# Mutating a nanobody against an Algoriphagus hexapeptide transferase

Target, the transferase or one domain of it: MLIAGAGGHALEILDEWEKLLPNEEFVFLDELNFNLSMVNETHRVIHDHKEVKLFFEKSCNFSLGVGSPNTRFHFFEMFQKLGGYFKPLHAESSQISKTAVGKFDAMAFSFVGPKTRIGLGTLVNTRAHIHHDSVIGDFVEIGPGAMILGQVTVGDFVRIGAGAVILPNIKIGKKAVIGAGSVVSRDVPPGVVVKGVPAK

Starting nanobody, numbered sequentially rather than by an antibody scheme: QVKLEESGGGLVQAGGSLRLSCAASGRTFKISAYGWFRQTPGKERELVAAIAVSVDLTHYADSVKGRFTISRDNAKSTVYLQMNSLKPEDTAVYYCAARDRYVSNNYWGPGTQVTVSS

Modelled complex:
């Protein structure tokens, strides 16, 4: 399995995958650290499309070890073009309703409620909650401990900061940014940054 | 082929600031990331900072965190290193590097001298 990125989130992704797939070979892609050759002294790092393509000829699954929407989208598009297939991560301690639908990552102690629809490549981070009937777009970042309450709509590429609370029936426009610890009690237009209690 | 050329080096007093530029030319579509390296006589080159071309990802060496900022202008195929709160220990030849997106290869500039006087 190829993991995008070699930073802190990639290590958290690795910890969960090693529990689920203890015999899997993991390799990392890092574009930034020119000197990085290994993760945990065990897993090699590769750096270019030729190496990625060669790896996918052997093992075609990939995971996203990066958090931001644009970075997740960038690596998703690159890996898919080079012959990879996105493998959603559902951590062992996550609780995901059988009526929830989507190809998304759910980290440790996350909750995804019934009748939810979660877009492609969305990240439900540690202890984050998505409650019943909510609709979440593609490549959304839901930060650690964030709570999306019932019947919420979230557009594509939204960033929801750690510990934010989205009240029921709220609509958040695409590419909006919700500050950490915010309480969102009103709809948020596309591209708008809001923060605070109540968020403005 | 990708060609890199650094500029903006020179002499500066401790506590001062300097901005390095690196212009890339040729087949610049091949570049996935830029890096700044530095080298003092008798030592190996060390990575100072790096930036991805397609996304807002950066990396800094611990010795320069909070003092140096890497940035890019993709339209000009140019990368910058803003160096603040300079110390005599920052004295080195600074090299621009670019990573090839498609194959295992790095491109290097000729380097620019930075000298920080006490």
């Amino acid at each position: 399995m190829l993991i995008a990125g070699a930073g802190g989130h990639a290590l958290e992704i690795l910890d969960e995958w090693e529990k689920l797939l203890p015999n899997e070979e993991f390799v990392f892609l890092d574009e930034l650290n020119f000197n990085l050759s290994m993760v945990n002294e065990t897993h090699r790092v590769i750096h270019d499309h030729k190496e990625v393509k060669l790896f996918f000829e052997k093992s075609c699954n990939f995971s996203l070890g990066v958090g931001s929407p644009n970075t997740r989208f960038h690596f998703f598009e690159m890996f898919q073009k080079l012959g990879g297939y996105f493998k959603p991560l559902h951590a062992e301690s996550s609780q995901i309703s059988k009526t929830a639908v989507g190809k998304f990552d759910a980290m440790a102690f996350s909750f995804v409620g019934p009748k939810t629809r979660i877009g492609l490549g969305t990240l439900v981070n540690t202890r984050a909650h998505i409650h019943h009937d909510s609709v979440i777009g593609d490549f959304v970042e839901i930060g650690p401990g964030a709570m999306i309450l019932g019947q919420v709509t979230v557009g594509d590429f939204v960033r929801i900061g750690a510990g934010a609370v989205i009240l029921p029936n709220i609509k958040i426009g695409k590419k909006a940014v919700i500050g950490a610890g915010s309480v969102v009690s009103r709809d948020v237009p596309p591209g708008v940054v809001v923060k605070g209690v109540p968020a403005k | 082929q990708v060609k890199l050329e650094e500029s903006g080096g020179g002499l500066v007093q401790a506590g001062g600031s300097l901005r390095l530029s690196c212009a890339a030319s040729g087949r610049t579509f091949k570049i996935s990331a830029y890096g700044w390296f530095r080298q003092t006589p008798g030592k190996e080159r060390e990575l100072v900072a790096a930036i991805a071309v397609s996304v807002d990802l950066t990396h800094y060496a611990d010795s320069v965190k909070g003092r140096f900022t890497i940035s890019r202008d993709n339209a000009k195929s140019t990368v910058y290193l803003q160096m603040n709160s300079l110390k005599p220990e920052d004295t080195a030849v600074y090299y621009c590097a670019a990573r090839d997106r498609y194959v295992s290869n790095n491109y290097w500039g000729p380097g620019t001298q930075v000298t920080v006087s006490s």

The target site comprised loop residues Glu31 to Asn35, His47 and Asp48, and helical residues His49, Lys50, Asn70, Thr71, His74 and Phe75. The binder surrounded target Phe34 with Ala33, Phe37, Ala50, Ala97, Arg99 and Asn106. Its CDR2 covered target Leu32, Thr71 and His74, while CDR3 hydrogen-bonded along target His47 to Lys50.

All structures and effects came from comparing computed models, not from measurement. Each variant was judged against the parent sequence, the best design up to that point.

## The CDR2 and CDR3 contacts

Here is what Asn105→His and Asn106→Asp did to the binder: they left predicted affinity about unchanged. Position 105 had no stable contact either way, and the similarly shaped Asp106 still lay against target Phe34. The parent sequence was kept.

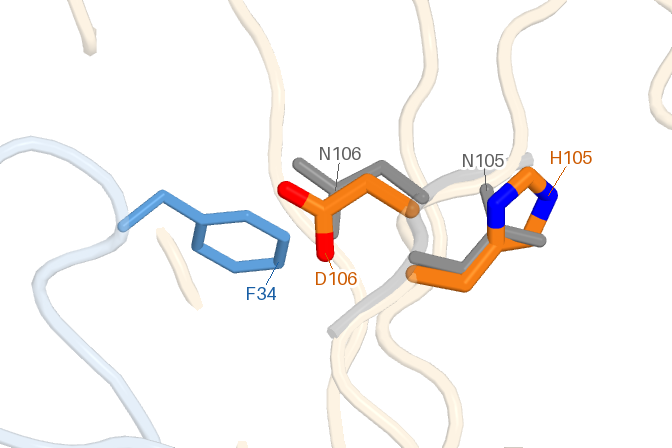
Asn106→Asp and Asn105→His near target Phe34, with old side chains gray, new ones orange and target residues blue. These views use one predicted model apiece and draw its polar contacts as dashes; some don't hold up in repeat predictions, and the text doesn't count them.

Given Val55→Gln and Val103→Arg, the binder was predicted to bind worse. Val55 had rested on target Thr71 and His74, and Val103 had grazed target Asp48 and Lys50. Longer polar side chains may have fitted poorly, but the variant could not be placed reliably.

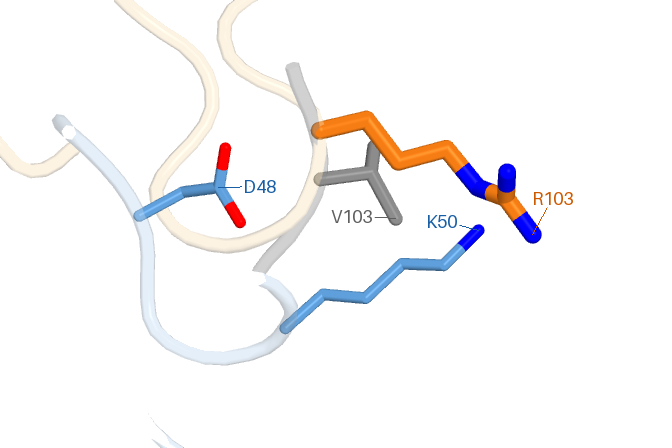
Val103→Arg near target Asp48 and Lys50, overlaid on the parent's pose.

With Ala52→Asn and Asn106→Asp introduced, predicted affinity rose. Ala52 had only brushed target Leu32, whereas the amide of Asn52 offered a hydrogen bond to target Glu31. Asp106 stayed against target Phe34 and had already appeared in a neutral pair, so the new bond was the likelier cause. This variant became the parent sequence.

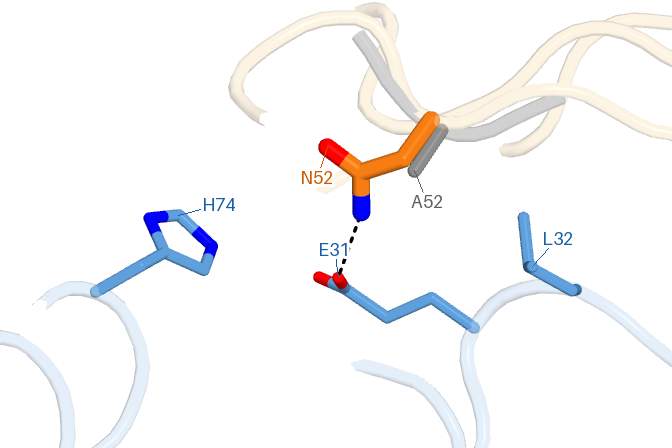
Ala52→Asn among target Glu31, Leu32 and His74.

Our model suggested that Leu57→Lys, Ala98→Leu and Arg99→Tyr greatly hindered recognition, and it found no dependable pose. Arg99 had lain against target Glu31, Phe34 and His47, hydrogen-bonding to His47 and the Phe34 backbone, a role tyrosine would struggle to copy. The variant also put a charge where Leu57 had met target Leu32 and enlarged Ala98 near target Phe34, so no single cause stood out.

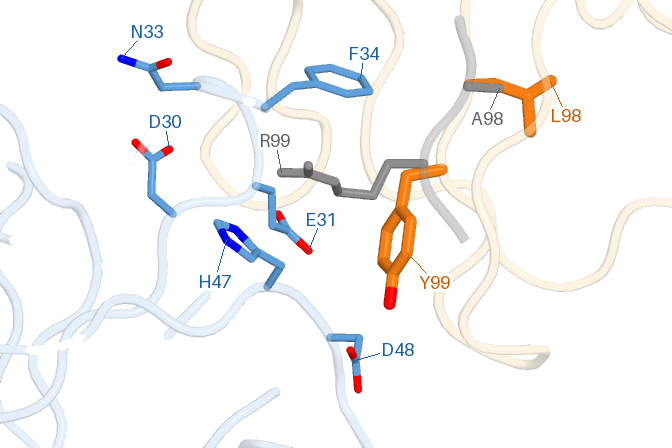
Arg99→Tyr and Ala98→Leu near target Glu31, Phe34 and His47, overlaid on the parent's pose.

The combination of Asn52→Ser, Leu57→Arg and Ser104→Gly lowered predicted affinity. Arg57 kept contact with target Leu32 and reached Thr71, and Gly104 preserved the backbone hydrogen bond to target Asp48. The shorter Ser52, however, lost the bond to target Glu31, a plausible reason for the decline.

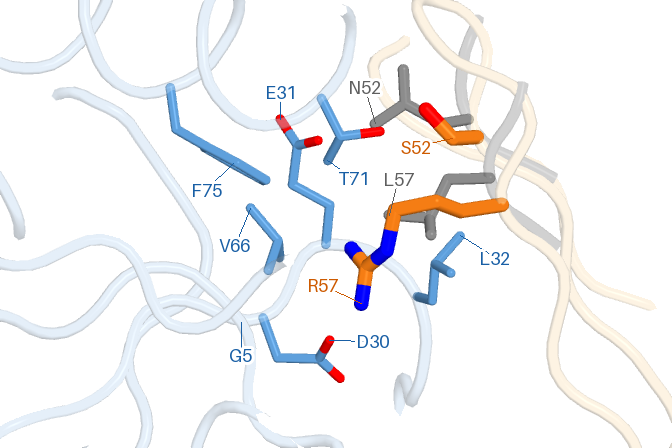
Leu57→Arg and Asn52→Ser near target Glu31, Leu32 and Thr71.

A binder carrying Gly35→Trp and Leu57→Met was predicted to bind worse. Trp35 added contact with target Leu32 and Phe34 and a hydrogen bond to the Leu32 backbone, while Met57 left that leucine for target Thr71 and Phe75. Meanwhile, binder Phe37 and Ala97 lost target Phe34, and binder Leu47 lost target Asn33. The large ring may have displaced more packing than it supplied.

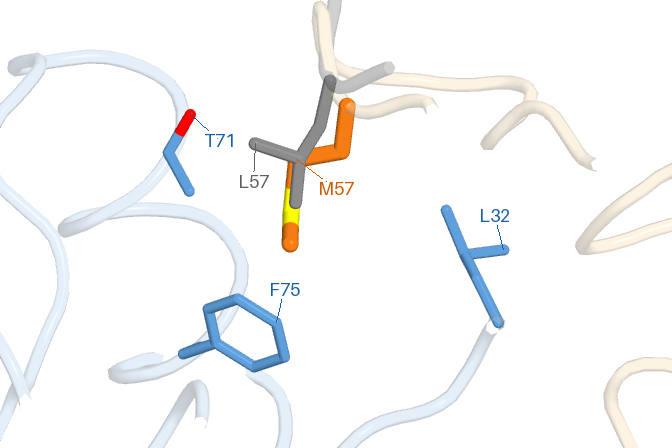
Leu57→Met among target Leu32, Thr71 and Phe75.

With Thr58→Val, Val103→Thr and Ser104→Gly in place, modelled affinity rose. Positions 58 and 103 remained marginal to the interface, and Gly104 gave up the backbone bond to target Asp48. The gains lay elsewhere: binder Ala33 met target Phe34, Tyr102 met target His49, and Asn52 bonded to the backbone of target Glu31, suggesting an indirect improvement in fit. All three mutations entered the parent sequence.

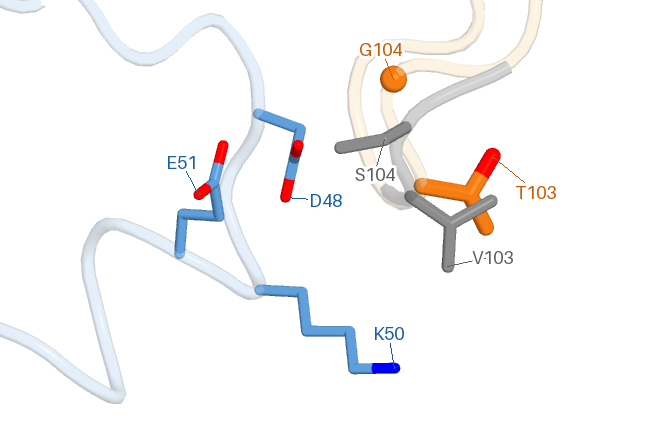
Ser104→Gly and Val103→Thr near target Asp48, Lys50 and Glu51.

## The rim around target Glu31, Asp48 and His74

The model indicated that Lys30→Ile and Asp100→Asn severely hindered recognition. No trustworthy pose emerged, although Lys30 had made no lasting contact and Asp100 had only skimmed target Asp48. The contacts did not explain this result.

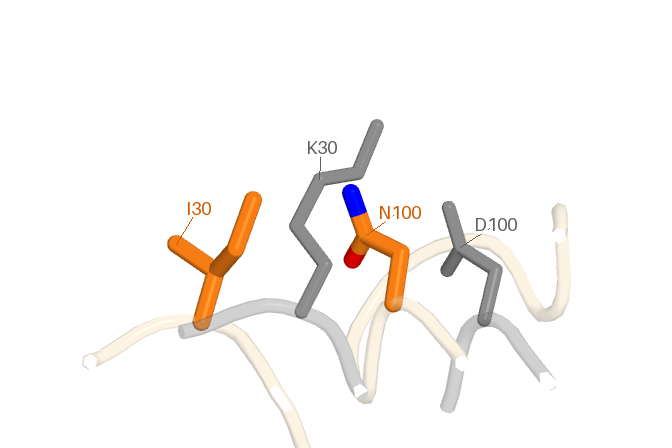
Asp100→Asn and Lys30→Ile, with no target residue close enough to draw.

Here is what Asn52→Ser and Val58→Thr did: they lowered predicted affinity sharply. Position 58 remained at the fringe of target Leu32, while Ser52 lost the hydrogen bond to the backbone of target Glu31. Both variants containing Ser52 had now declined, suggesting that serine was too short, though it was never tried alone.

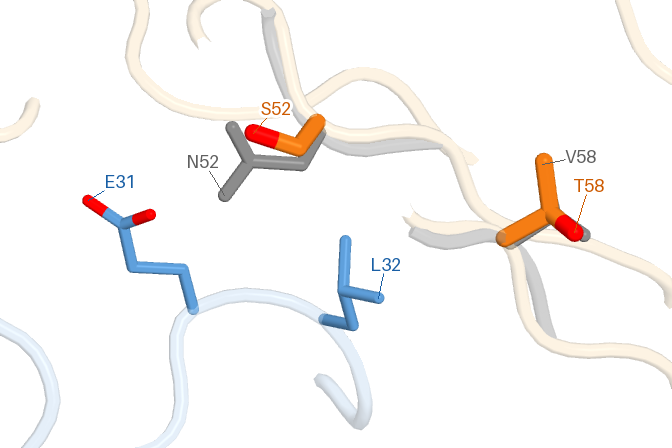
Asn52→Ser and Val58→Thr near target Glu31 and Leu32.

If given Ser32→Tyr and Tyr34→Phe, the binder was predicted to bind far worse. Its Ser32 had lightly touched target Glu31, and its Tyr34 had grazed target Phe34. Added bulk or the missing Tyr34 hydroxyl might have disturbed CDR1, but the pose was too uncertain to tell.

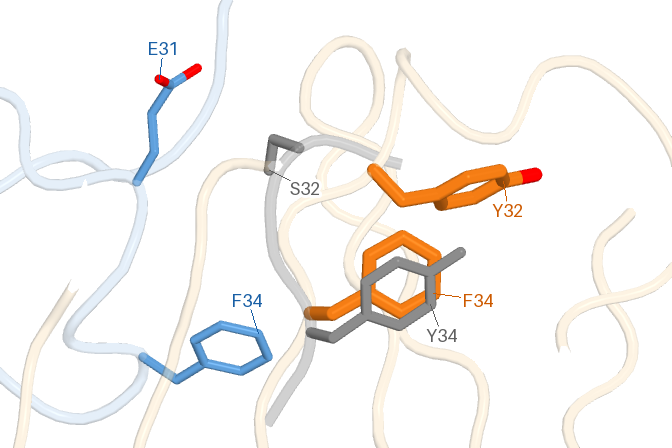
Binder Tyr34→Phe and Ser32→Tyr near target Glu31 and Phe34.

With Ser54→Leu and Ala98→Trp introduced, computed affinity fell steeply, and the binder had no reliable placement. Ser54 had sat against target His74, and Ala98 at the edge of target Phe34. Either spot may have lacked room for a large side chain.

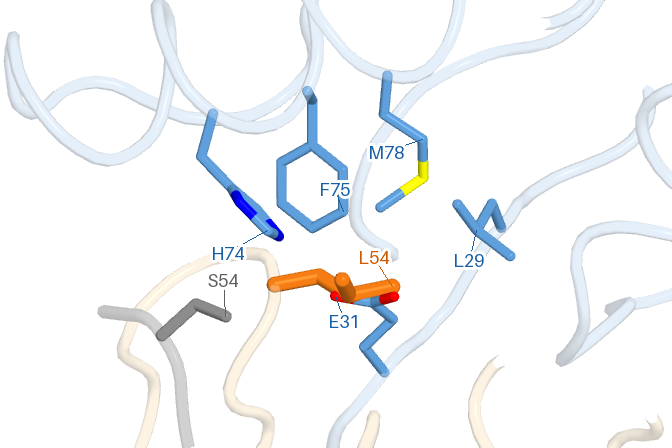
Ser54→Leu near target Glu31, His74 and Phe75, overlaid on the parent's pose.

Our model suggested that Ser54→Phe and Asp100→Trp strongly impaired recognition. Aromatic rings replaced small polar groups beside target His74 and Asp48, respectively. Crowding was again plausible, although no convincing pose was available to show it.

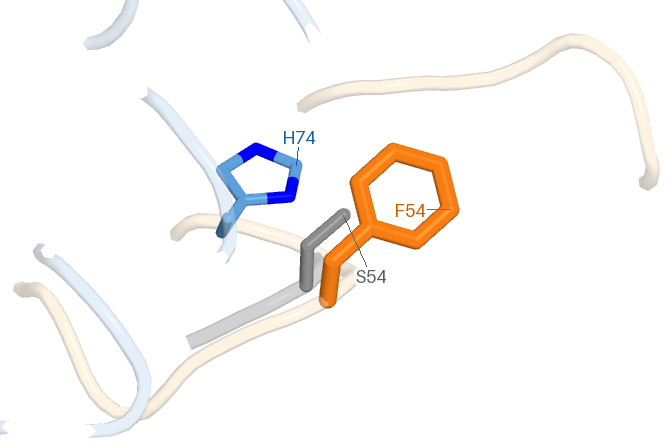
Ser54→Phe beside target His74.

Together, Asn52→Arg and Gly104→Asn reduced predicted affinity greatly and left the pose unresolved. Arginine could in principle pair with target Glu31, but may have been too long for the space Asn52 filled. Replacing Gly104, near target Asp48, could also have restricted the CDR3 backbone.

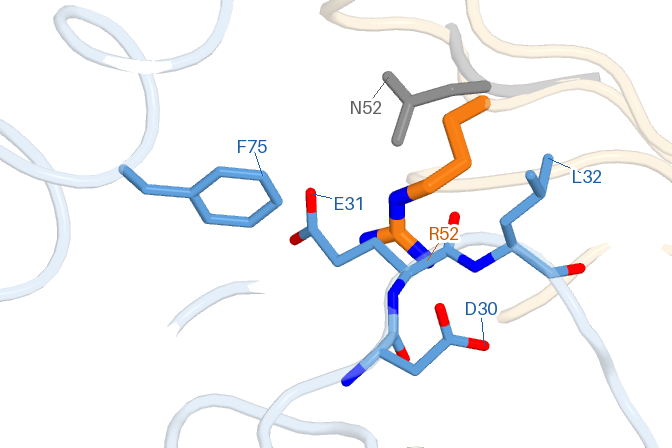
Asn52→Arg near target Asp30, Glu31 and Leu32, overlaid on the parent's pose.

Given Val53→Ser and Asp100→Asn, the binder was expected to bind better. Position 53 made no persistent contact either way, Asn100 still only skimmed target Asp48, and Ser54 lost its contact with target His74, so the contacts offered no explanation. Removing a negative charge near that aspartate may have helped, but Asn100 had fared badly alongside Ile30, so any benefit depended on context. This variant became the parent sequence.

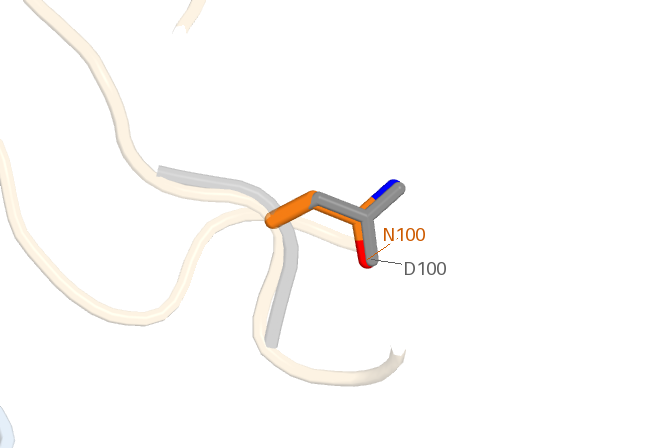
Asp100→Asn, with no target residue within drawing range.

## The pocket around target Phe34

With Ala33→Val and Asp106→Phe introduced, predicted affinity dropped markedly. Phe106 kept contact with target Phe34, but Val33 shifted from that ring to target Glu31 and Leu32. Binder Ala50 also lost the ring, and binder Leu47 lost target Asn33. A new salt bridge from Arg99 to target Asp48 apparently could not offset the disturbed pocket.

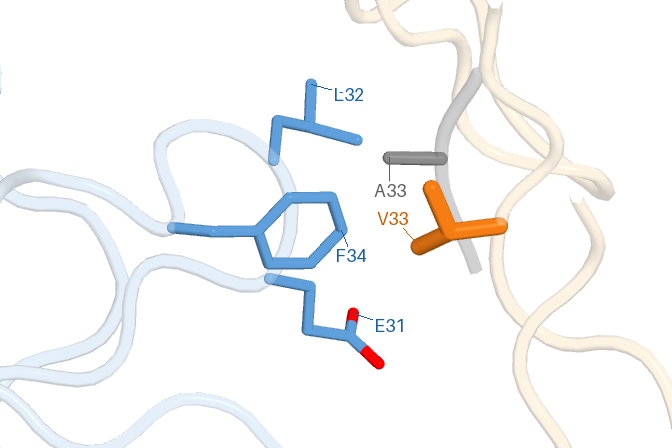
Ala33→Val among target Glu31, Leu32 and Phe34.

The model indicated that Tyr34→Phe, Gly35→Ser and Tyr102→Ile seriously hindered recognition. Tyr102 had rested on target His49 and formed a backbone hydrogen bond with target Lys50, whereas Ile102 merely brushed Lys50. The new residues at binder positions 34 and 35 added no contact, and binder Ala33 and Phe37 lost target Phe34. Both regions probably suffered.

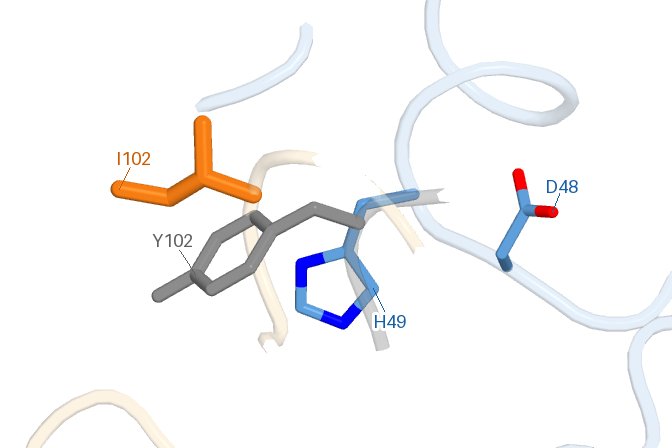
Tyr102→Ile near target Asp48 and His49.

Here is what Ala33→Phe, Gly35→Ala and Leu57→Met did: they lowered predicted affinity substantially. Binder Phe33 reached target Leu32 as well as Phe34, but Ala35 made no stable contact, and Met57 again left target Leu32, lying against Thr71 and Phe75. Binder Ala50 lost target Phe34, and Leu47 lost target Asn33. As with Val33, extra bulk may have kept the target loop from seating.

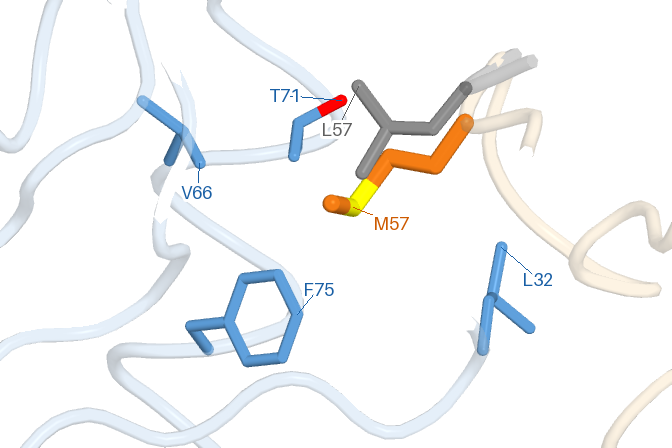
Leu57→Met among target Leu32, Val66, Thr71 and Phe75.

## What the target wants from a binder

The best design carried Ala52→Asn, Val53→Ser, Thr58→Val, Asp100→Asn, Val103→Thr, Ser104→Gly and Asn106→Asp. It had a confidently modelled interface and was predicted to bind far better than the starting nanobody.

Final sequence: QVKLEESGGGLVQAGGSLRLSCAASGRTFKISAYGWFRQTPGKERELVAAINSSVDLVHYADSVKGRFTISRDNAKSTVYLQMNSLKPEDTAVYYCAARNRYTGNDYWGPGTQVTVSS

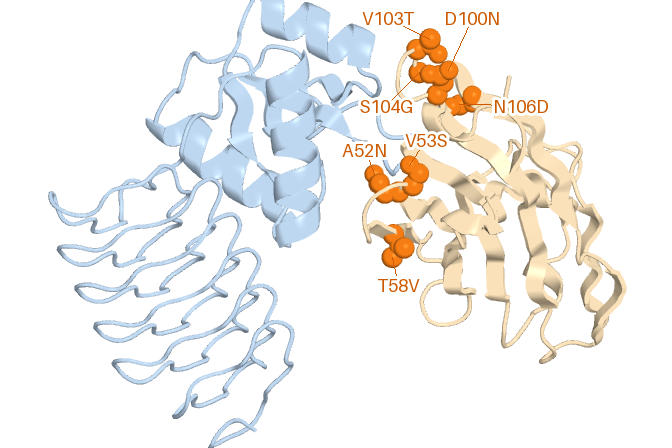
The whole final complex, with the target pale blue, the binder pale orange and side chains that differ from the start as orange spheres.

The predictions favored a pocket for target Phe34 built from small binder residues, Ala33, Ala50 and Ala97, together with Phe37, Arg99 and Asp106. In CDR2, they favored a medium-sized amide at 52 to hydrogen-bond with target Glu31, and aliphatic Val55 and Leu57 over target Leu32, Thr71 and His74. In CDR3, they favored Arg99 bonding to target His47 and the Phe34 backbone, with Arg101 and aromatic Tyr102 lying on target His49 and pairing backbones with His49 and Lys50.

Because mutations came in groups, the warnings apply to combinations. The predictions disfavored variants that enlarged binder positions 33, 35, 54 or 98, replaced Asn52 with serine or arginine, or replaced Leu57, Arg99 or Tyr102. They favored modest changes around an intact pocket over large side chains that gained contacts at their neighbors' expense.